# Reading the interface of a minibinder for a Plantibacter DUF952 protein

The starting design is a 68-residue helical minibinder that lays its first and third helices against a DUF952 domain-containing protein from Plantibacter.

Target sequence (possibly a single domain): MTKILHVAIVDDWEASRPFGEYEVSTRAVPFVDAGFVHATTADGLPEVLDRVYGSLQLPLLLIVLDAEELQAAGAEVTWEPAPRVLAPLPTAGPAVIAELPLERDATGAWQVPAALAGLTMG

Starting binder: SNEYEDDDQILKRYAEAEPELKRKVGEALANHVAAIRNGESFEAVMAAAKEHLRLAMLYRMVLYLLSQ

Co-folded model of the target and the binder:
């Protein structure tokens, strides 16, 4: 089971639930414009949080995805140089392993959720 | 390599595009309402709703970045 991670704005993820599909590539970039949803790995997450989301003060959610379940549902996943999902994300079902709220530390920097370690060790 | 735009690149792209994006959001909402009023299929109504949502999510992000 291969896990990949997506950083979502909470409001975008929640607004997408009634449709069953989340159509955002990354902040300020719709899926239709990019052709893919940005993802990362546990090793890549700190850099994404720092460089891409470091100044963003909106509530964020870490979506933990099963790459094999995404592919079983018809979503192609590519890996180089970083993971990409070539379809909108499902908002429910077996491909969505977890939705982990992201927290800021006292300096305002986004932290990697402690719960992630238990999910990626599998 | 990182294919993400930074905030300055996003702000530059949207600083002049904000009024057009606002207009597109309003048009997408009107299209969604019209699909309902005209009794279009469930699939057509949902597609219009999704297009409105797509533009609304983008516009909210643009307003956020411009307000910083």
């Amino acid at each position: 089971m291969t896990k990949i991670l997506h950083v979502a704005i909470v409001d975008d993820w929640e607004a997408s639930r009634p449709f069953g599909e989340y159509e955002v590539s990354t902040r300020a970039v719709p899926f239709v414009d990019a052709g893919f949803v940005h993802a990362t790995t546990a090793d890549g997450l700190p850099e994404v949080l720092d460089r891409v989301y470091g100044s963003l003060q909106l509530p964020l959610l870490l979506i933990v995805l099963d790459a094999e379940e995404l592919q079983a549902a018809g979503a192609e996943v590519t890996w180089e140089p970083a993971p990409r999902v070539l379809a909108p994300l499902p908002t429910a079902g077996p491909a969505v392993i977890a939705e982990l709220p992201l927290e800021r530390d006292a300096t305002g920097a986004w932290q990697v959720p402690a719960a992630l370690a238990g999910l990626t060790m599998g | 390599s990182n294919e993400y735009e930074d905030d300055d690149q996003i702000l530059k792209r949207y600083a002049e595009a904000e009024p057009e994006l606002k207009r597109k959001v309003g048009e997408a909402l009107a299209n969604h309402v019209a699909a309902i009023r005209n009794g279009e299929s469930f699939e057509a109504v949902m597609a219009a709703a999704k297009e409105h949502l797509r533009l609304a999510m983008l516009y909210r992000m643009v307003l956020y970045l411009l307000s910083q």

On helix 1, binder Y4 nestles among target T26, H38, V48 and V52, while D7 pairs with target R27. Helix 3 runs from target F19, past the acidic D12, to target L56 and L58.

All structures and outcomes here are computed, with a model's assessment of the interface standing in for experiment. Each step is compared with the parent sequence, meaning the best design so far, and substitutions always refer to the binder.

## Step 1

Binder K50 lies against target F19 and forms salt bridges with target E21 and E23, while binder R60 pairs with target D12. What does K50->E + R60->L do?

Prediction: The calculation strongly disfavors the pair and finds no reliable pose. Both positive charges are gone, and the new glutamate would face acidic neighbors. Repulsion is plausible, but the two effects cannot be separated.

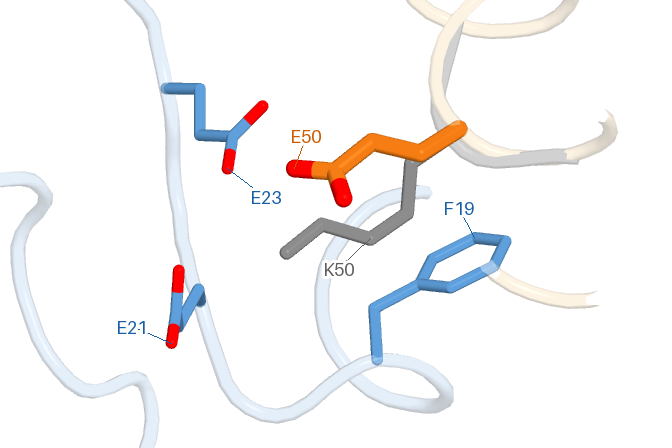
K50->E beside target F19, E21 and E23, with the old side chain gray, the new one orange and target residues blue. In every panel, a dashed line is a polar contact in that particular model; only those that persist from model to model count as bonds in the text.

## Step 2

Binder D6, on helix 1, only grazes target R27. How does D6->G fare?

Prediction: The calculation is indifferent, and the parent sequence stays. Glycine grazes R27 too, suggesting that the aspartate side chain contributes little.

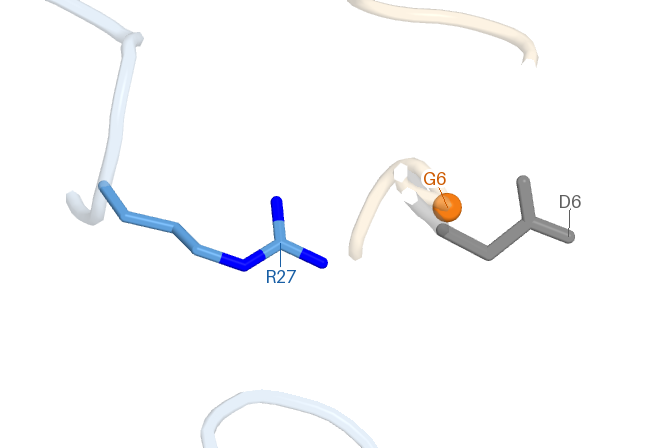
D6->G near target R27.

## Step 3

What happens when R60->T alone replaces the helix 3 arginine that pairs with target D12?

Prediction: The variant is neither favored nor disfavored and is not kept. Threonine makes no lasting target contact, so the salt bridge appears dispensable in this particular setting.

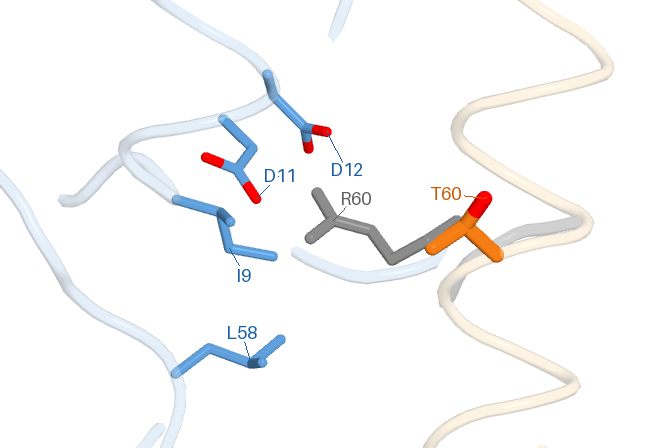
R60->T with target I9, D11, D12 and L58.

## Step 4

Binder L53 rests on target A15 and F19, midway along helix 3. What follows from L53->D?

Prediction: This substitution is heavily disfavored, and the model cannot place the binder with confidence. Burying a short, charged side chain against nonpolar groups probably costs both packing and hydration.

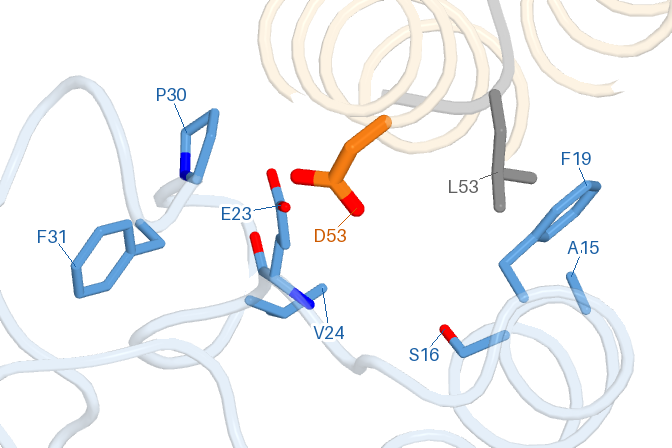
L53->D with nearby target residues, including A15, S16 and F19.

## Step 5

Binder K50 contacts target F19, E21 and E23, and binder M61 packs against target R27, A28 and L56. How is K50->R + M61->E judged?

Prediction: The pair is strongly disfavored, with no dependable binding arrangement. Arginine preserves the charge at 50, whereas glutamate brings charge into a largely nonpolar contact. That makes position 61 the likelier cause, though this step alone cannot show it.

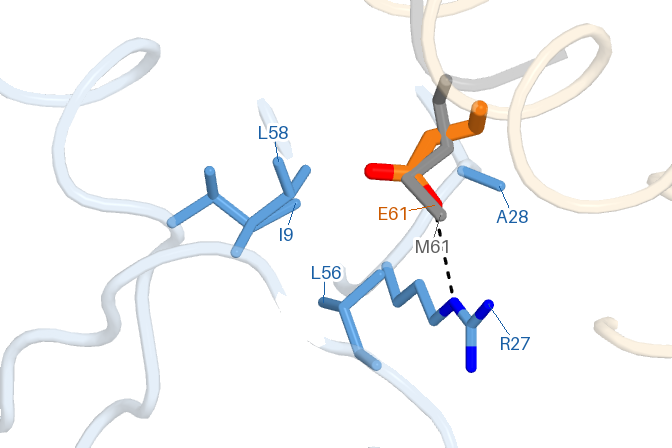
M61->E among target I9, R27, A28, L56 and L58.

## Step 6

Binder Y4 sits among target T26, H38, V48 and V52. Binder Y64 packs on target L56 and L58 and hydrogen-bonds to the backbone of target Q57. What comes of Y4->I + Y64->M?

Prediction: The calculation disfavors this by a wide margin. The binder shifts, with I4 meeting target R84 instead and binder E5 and D7 losing their links to target R27. M64 keeps the leucine contacts but lacks the hydrogen bond. The tyrosines may anchor opposite ends of the interface, although their separate roles are unresolved.

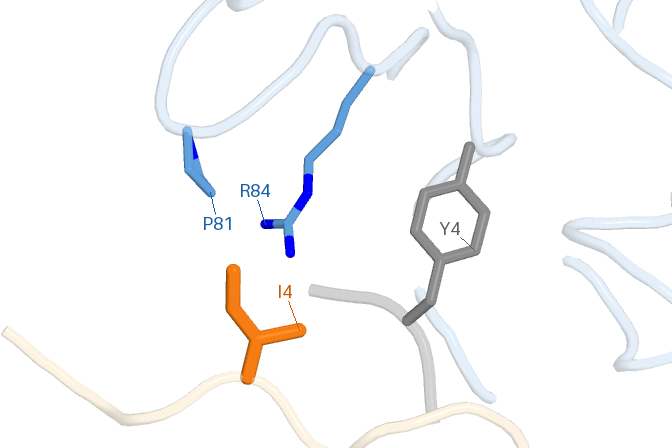
Y4->I with target P81 and R84.

## Step 7

Binder K50 touches target F19 and pairs with target E21 and E23. What does K50->R do by itself?

Prediction: The result is about level, so lysine stays. Arginine still lies on F19 but does not reproduce the salt bridges, suggesting that a long, positive side chain suffices. Its tolerance also points to M61->E as the main problem in step 5.

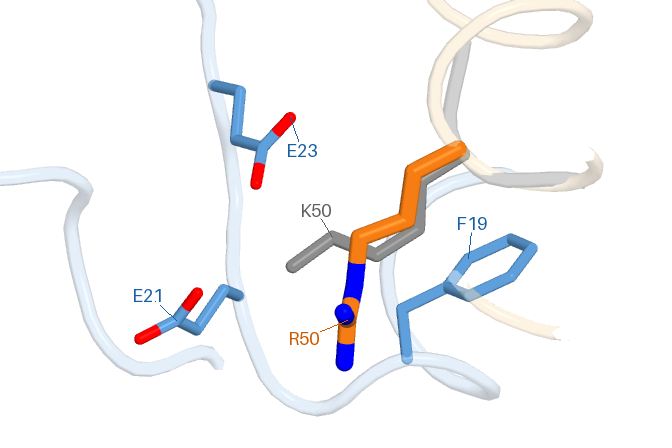
K50->R beside target F19, E21 and E23.

## Step 8

Binder A49 touches target F19, and binder R60 pairs with target D12. How does A49->V + R60->G compare?

Prediction: Strongly disfavored by the calculation, this variant has no convincing pose. Branched valine could crowd F19, and glycine could loosen helix 3. Either might be responsible.

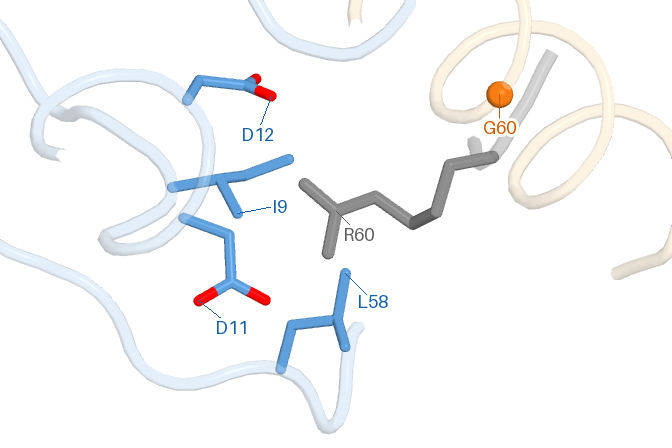
R60->G with target I9, D11, D12 and L58.

## Step 9

Binder E5 makes a backbone hydrogen bond with target R27, and binder R60 reaches target D12. What is the effect of E5->Q + R60->F?

Prediction: The calculation sharply disfavors the pair, leaving the binder's position uncertain. Glutamine can make the same backbone bond, so a bulky ring beside D12 is a reasonable suspect, but neither substitution is tested alone.

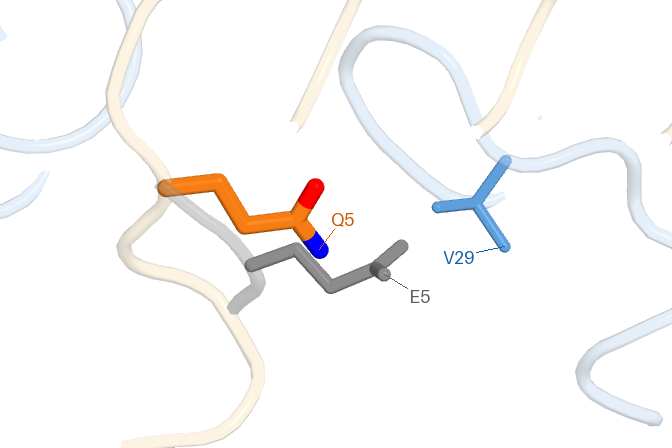
E5->Q near target V29.

## Step 10

Binder M57, on helix 3, packs against target D12 and V24. How does M57->E fare?

Prediction: It is strongly disfavored, and no trustworthy complex emerges. Methionine can cover V24 without repelling D12, whereas glutamate would probably place one partly buried negative charge beside another.

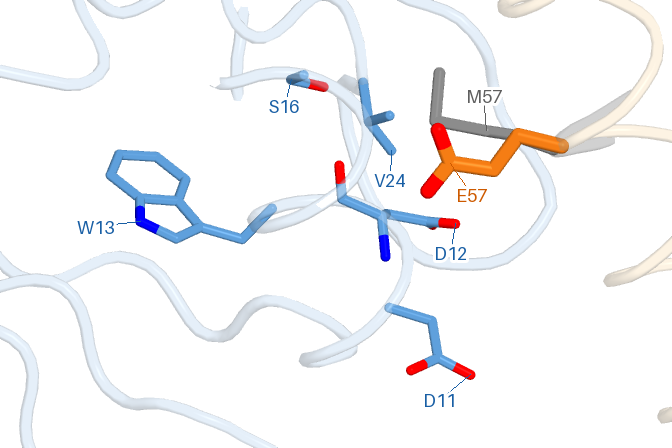
M57->E with surrounding target residues, including D11, D12 and V24.

## Step 11

What does K50->A do to the binder's contact with target F19, E21 and E23?

Prediction: Alanine is heavily disfavored, with no well-defined pose. It has neither the reach to cover F19 nor a charge to complement the glutamates. Since arginine is tolerated, length, positive charge or both seem to matter.

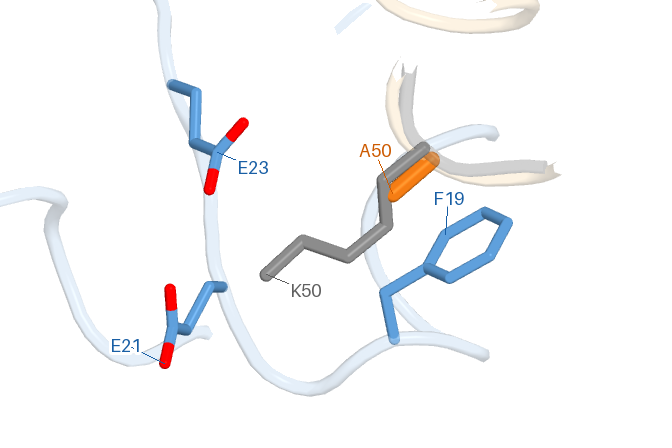
K50->A beside target F19, E21 and E23.

## Step 12

Binder N2, at the start of helix 1, has no persistent target contact. What follows from N2->M?

Prediction: The calculation shows no real preference, and the parent sequence stands. Methionine also fails to settle on the target, so this position probably lies outside the working interface.

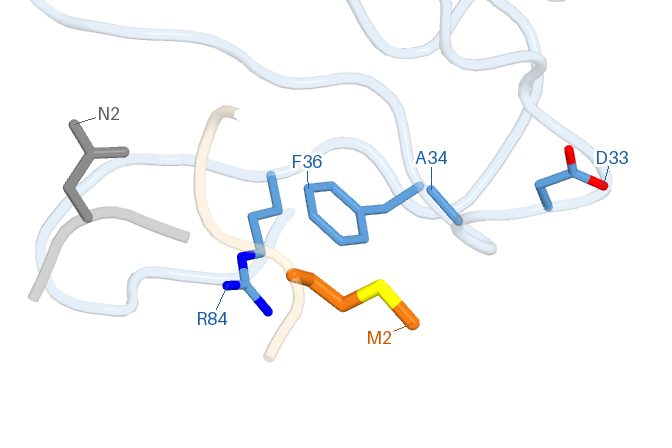
N2->M with target D33, A34, F36 and R84.

## Step 13

Binder K12, on helix 1, makes no steady target contact, while binder A49 rests on target F19. How is K12->E + A49->G judged?

Prediction: The pair is strongly favored by the calculation and becomes the parent sequence. Binder E12 remains out of contact, and G49 only brushes F19. Elsewhere, binder Y14 gains a hydrogen bond to target D33, I10 moves from target A28 to V29, and D7 loses its bond to target S55. Extra room near F19 or the altered charge may let the helices reseat, but the contacts do not say which substitution helps.

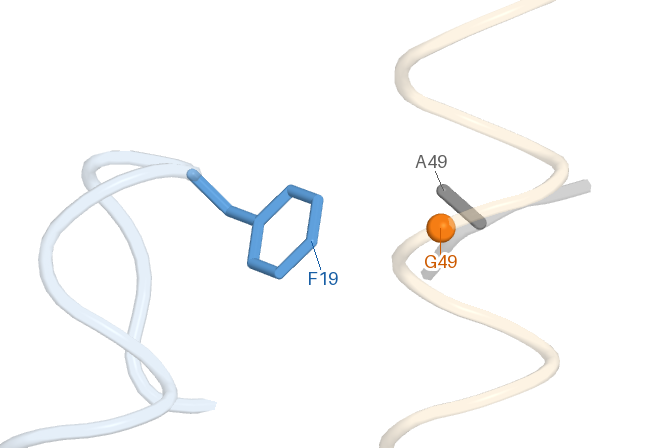
A49->G beside target F19.

## Step 14

In the new parent sequence, binder R60 pairs with target D12 and also packs on target L58. What comes of R60->W?

Prediction: The calculation strongly disfavors tryptophan and yields no credible placement. Its rigid ring may fit poorly between acidic and nonpolar neighbors. Bulk could matter as well as charge, since small threonine was tolerated in the starting design.

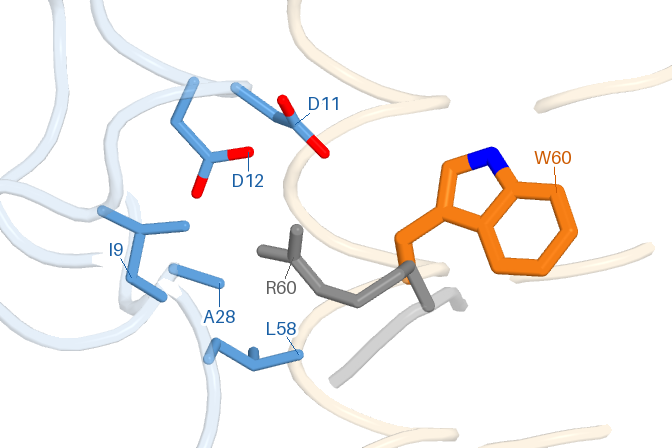
R60->W with target I9, D11, D12, A28 and L58.

## Step 15

Binder D7 forms a salt bridge with target R27, and binder L53 covers target A15, S16 and F19. What does D7->E + L53->P do?

Prediction: This combination is heavily disfavored, and the pose becomes unreliable. Proline removes leucine's packing and tends to break helices, making it the likelier cause, though both substitutions arrive together.

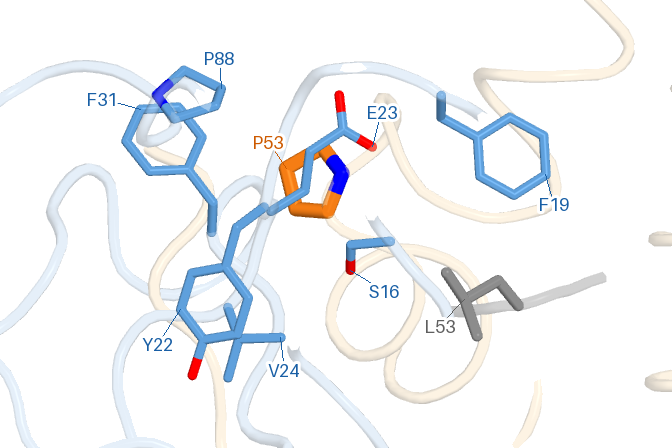
L53->P with nearby target residues, including S16, F19 and V24.

## Step 16

How does D7->E alone fare in place of the binder aspartate that pairs with target R27?

Prediction: It is favored by the calculation and joins the parent sequence. E7 packs against target T26, V29, A34 and H38 and hydrogen-bonds to H38. Binder D8 takes over the R27 salt bridge and L11 meets target V29, while E5 loses its backbone bond. Glutamate's extra carbon probably supplies the reach for this arrangement. The result also implicates L53->P in step 15.

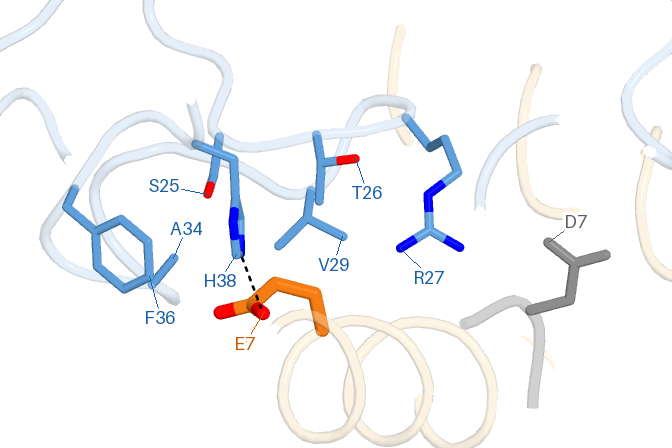
D7->E with neighboring target residues, including T26, R27, V29, A34 and H38.

## Step 17

Binder R54 and binder L58 both lie against target P30. What is the effect of R54->I + L58->R?

Prediction: The calculation disfavors the pair by a large margin. Both new side chains still touch P30, with I54 also reaching target E23 and R58 forming a salt bridge to target D33. However, binder I10 and Y14 lose their packing on D33, and E7 leaves target A34. The new salt bridge may come at the expense of helix 1, though neither substitution is isolated.

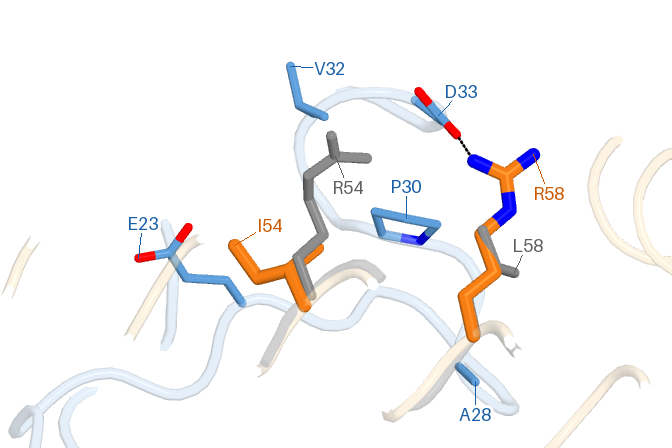
R54->I + L58->R with target E23, A28, P30, V32 and D33.

## Step 18

Binder E7 contacts target T26, V29, A34 and H38. Binder R60 now packs on target I9 and L58 while pairing with target D12. How does E7->D + R60->K compare?

Prediction: Although both charges are preserved, the pair is strongly disfavored. D7 returns to target R27 and S55, displacing the salt bridge made by binder D8, and K60 merely skims target D11. Undoing step 16 probably explains part of the decline, and lysine's shorter reach may add to it.

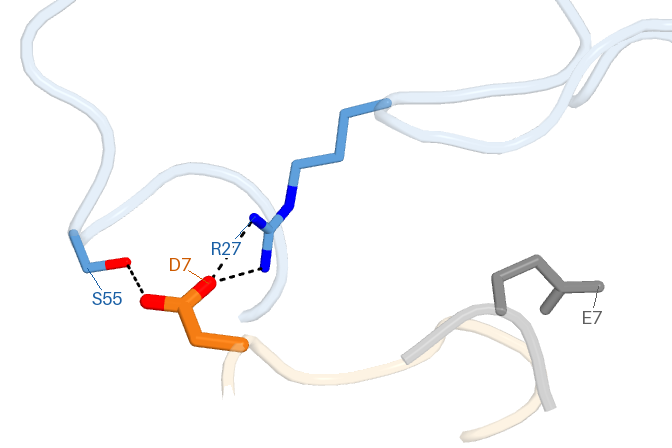
E7->D beside target R27 and S55.

## Step 19

What happens when R60->Q alone replaces the binder arginine lying among target I9, D12 and L58?

Prediction: Glutamine is sharply disfavored by the calculation, with no secure pose. It is shorter and uncharged, so it probably cannot combine packing with a strong link to D12. Threonine's earlier tolerance may mean that arginine matters more in this parent sequence, but the contacts do not fully explain the difference.

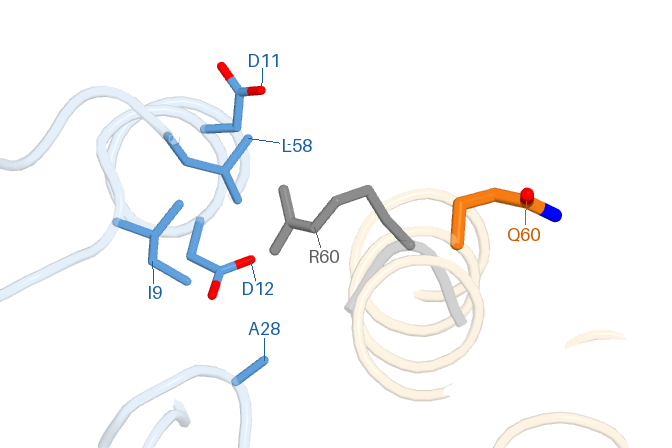
R60->Q with target I9, D11, D12, A28 and L58.

## The resulting design

The best design carries D7->E + K12->E + A49->G. The calculation strongly favors it over the start and models its interface with confidence.

Final binder: SNEYEDEDQILERYAEAEPELKRKVGEALANHVAAIRNGESFEAVMAAGKEHLRLAMLYRMVLYLLSQ

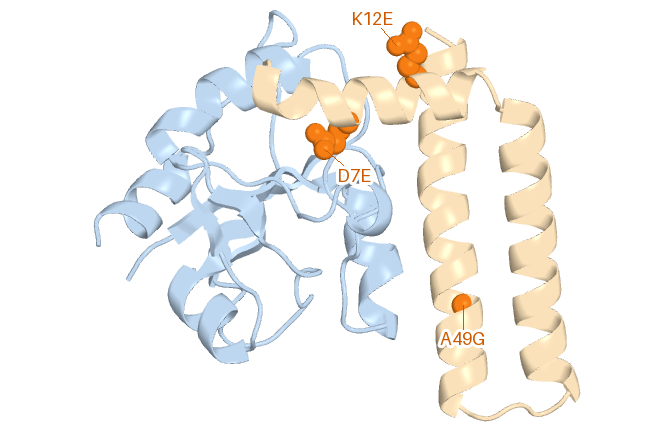
The final complex, with the target pale blue, the binder pale orange and side chains that differ from the start as orange spheres.

## What this target wants

On helix 1, the predictions favor glutamate at binder position 7, long enough to reach target H38, with D8 pairing with target R27. Binder I10, L11 and Y14 cover the loop around target V29 and the nearby D33. Tyrosines at binder positions 4 and 64 appear worth keeping, though they were only replaced together.

On helix 3, the predictions favor nonpolar side chains at 53, 57 and probably 61, and a long, positive one at 50, between target F19 and the glutamates. Arginine is the preferred choice at 60, beside target D12, although threonine was tolerated early on. Glycine at 49 and glutamate at 12 are favored as a pair, while positions 2 and 6 accepted the substitutions tried.

The predictions argue against acids on the nonpolar face of helix 3, proline within it, alanine at 50 and bulky rings at 60. They also caution against adding a salt bridge if it disturbs the packing already in place.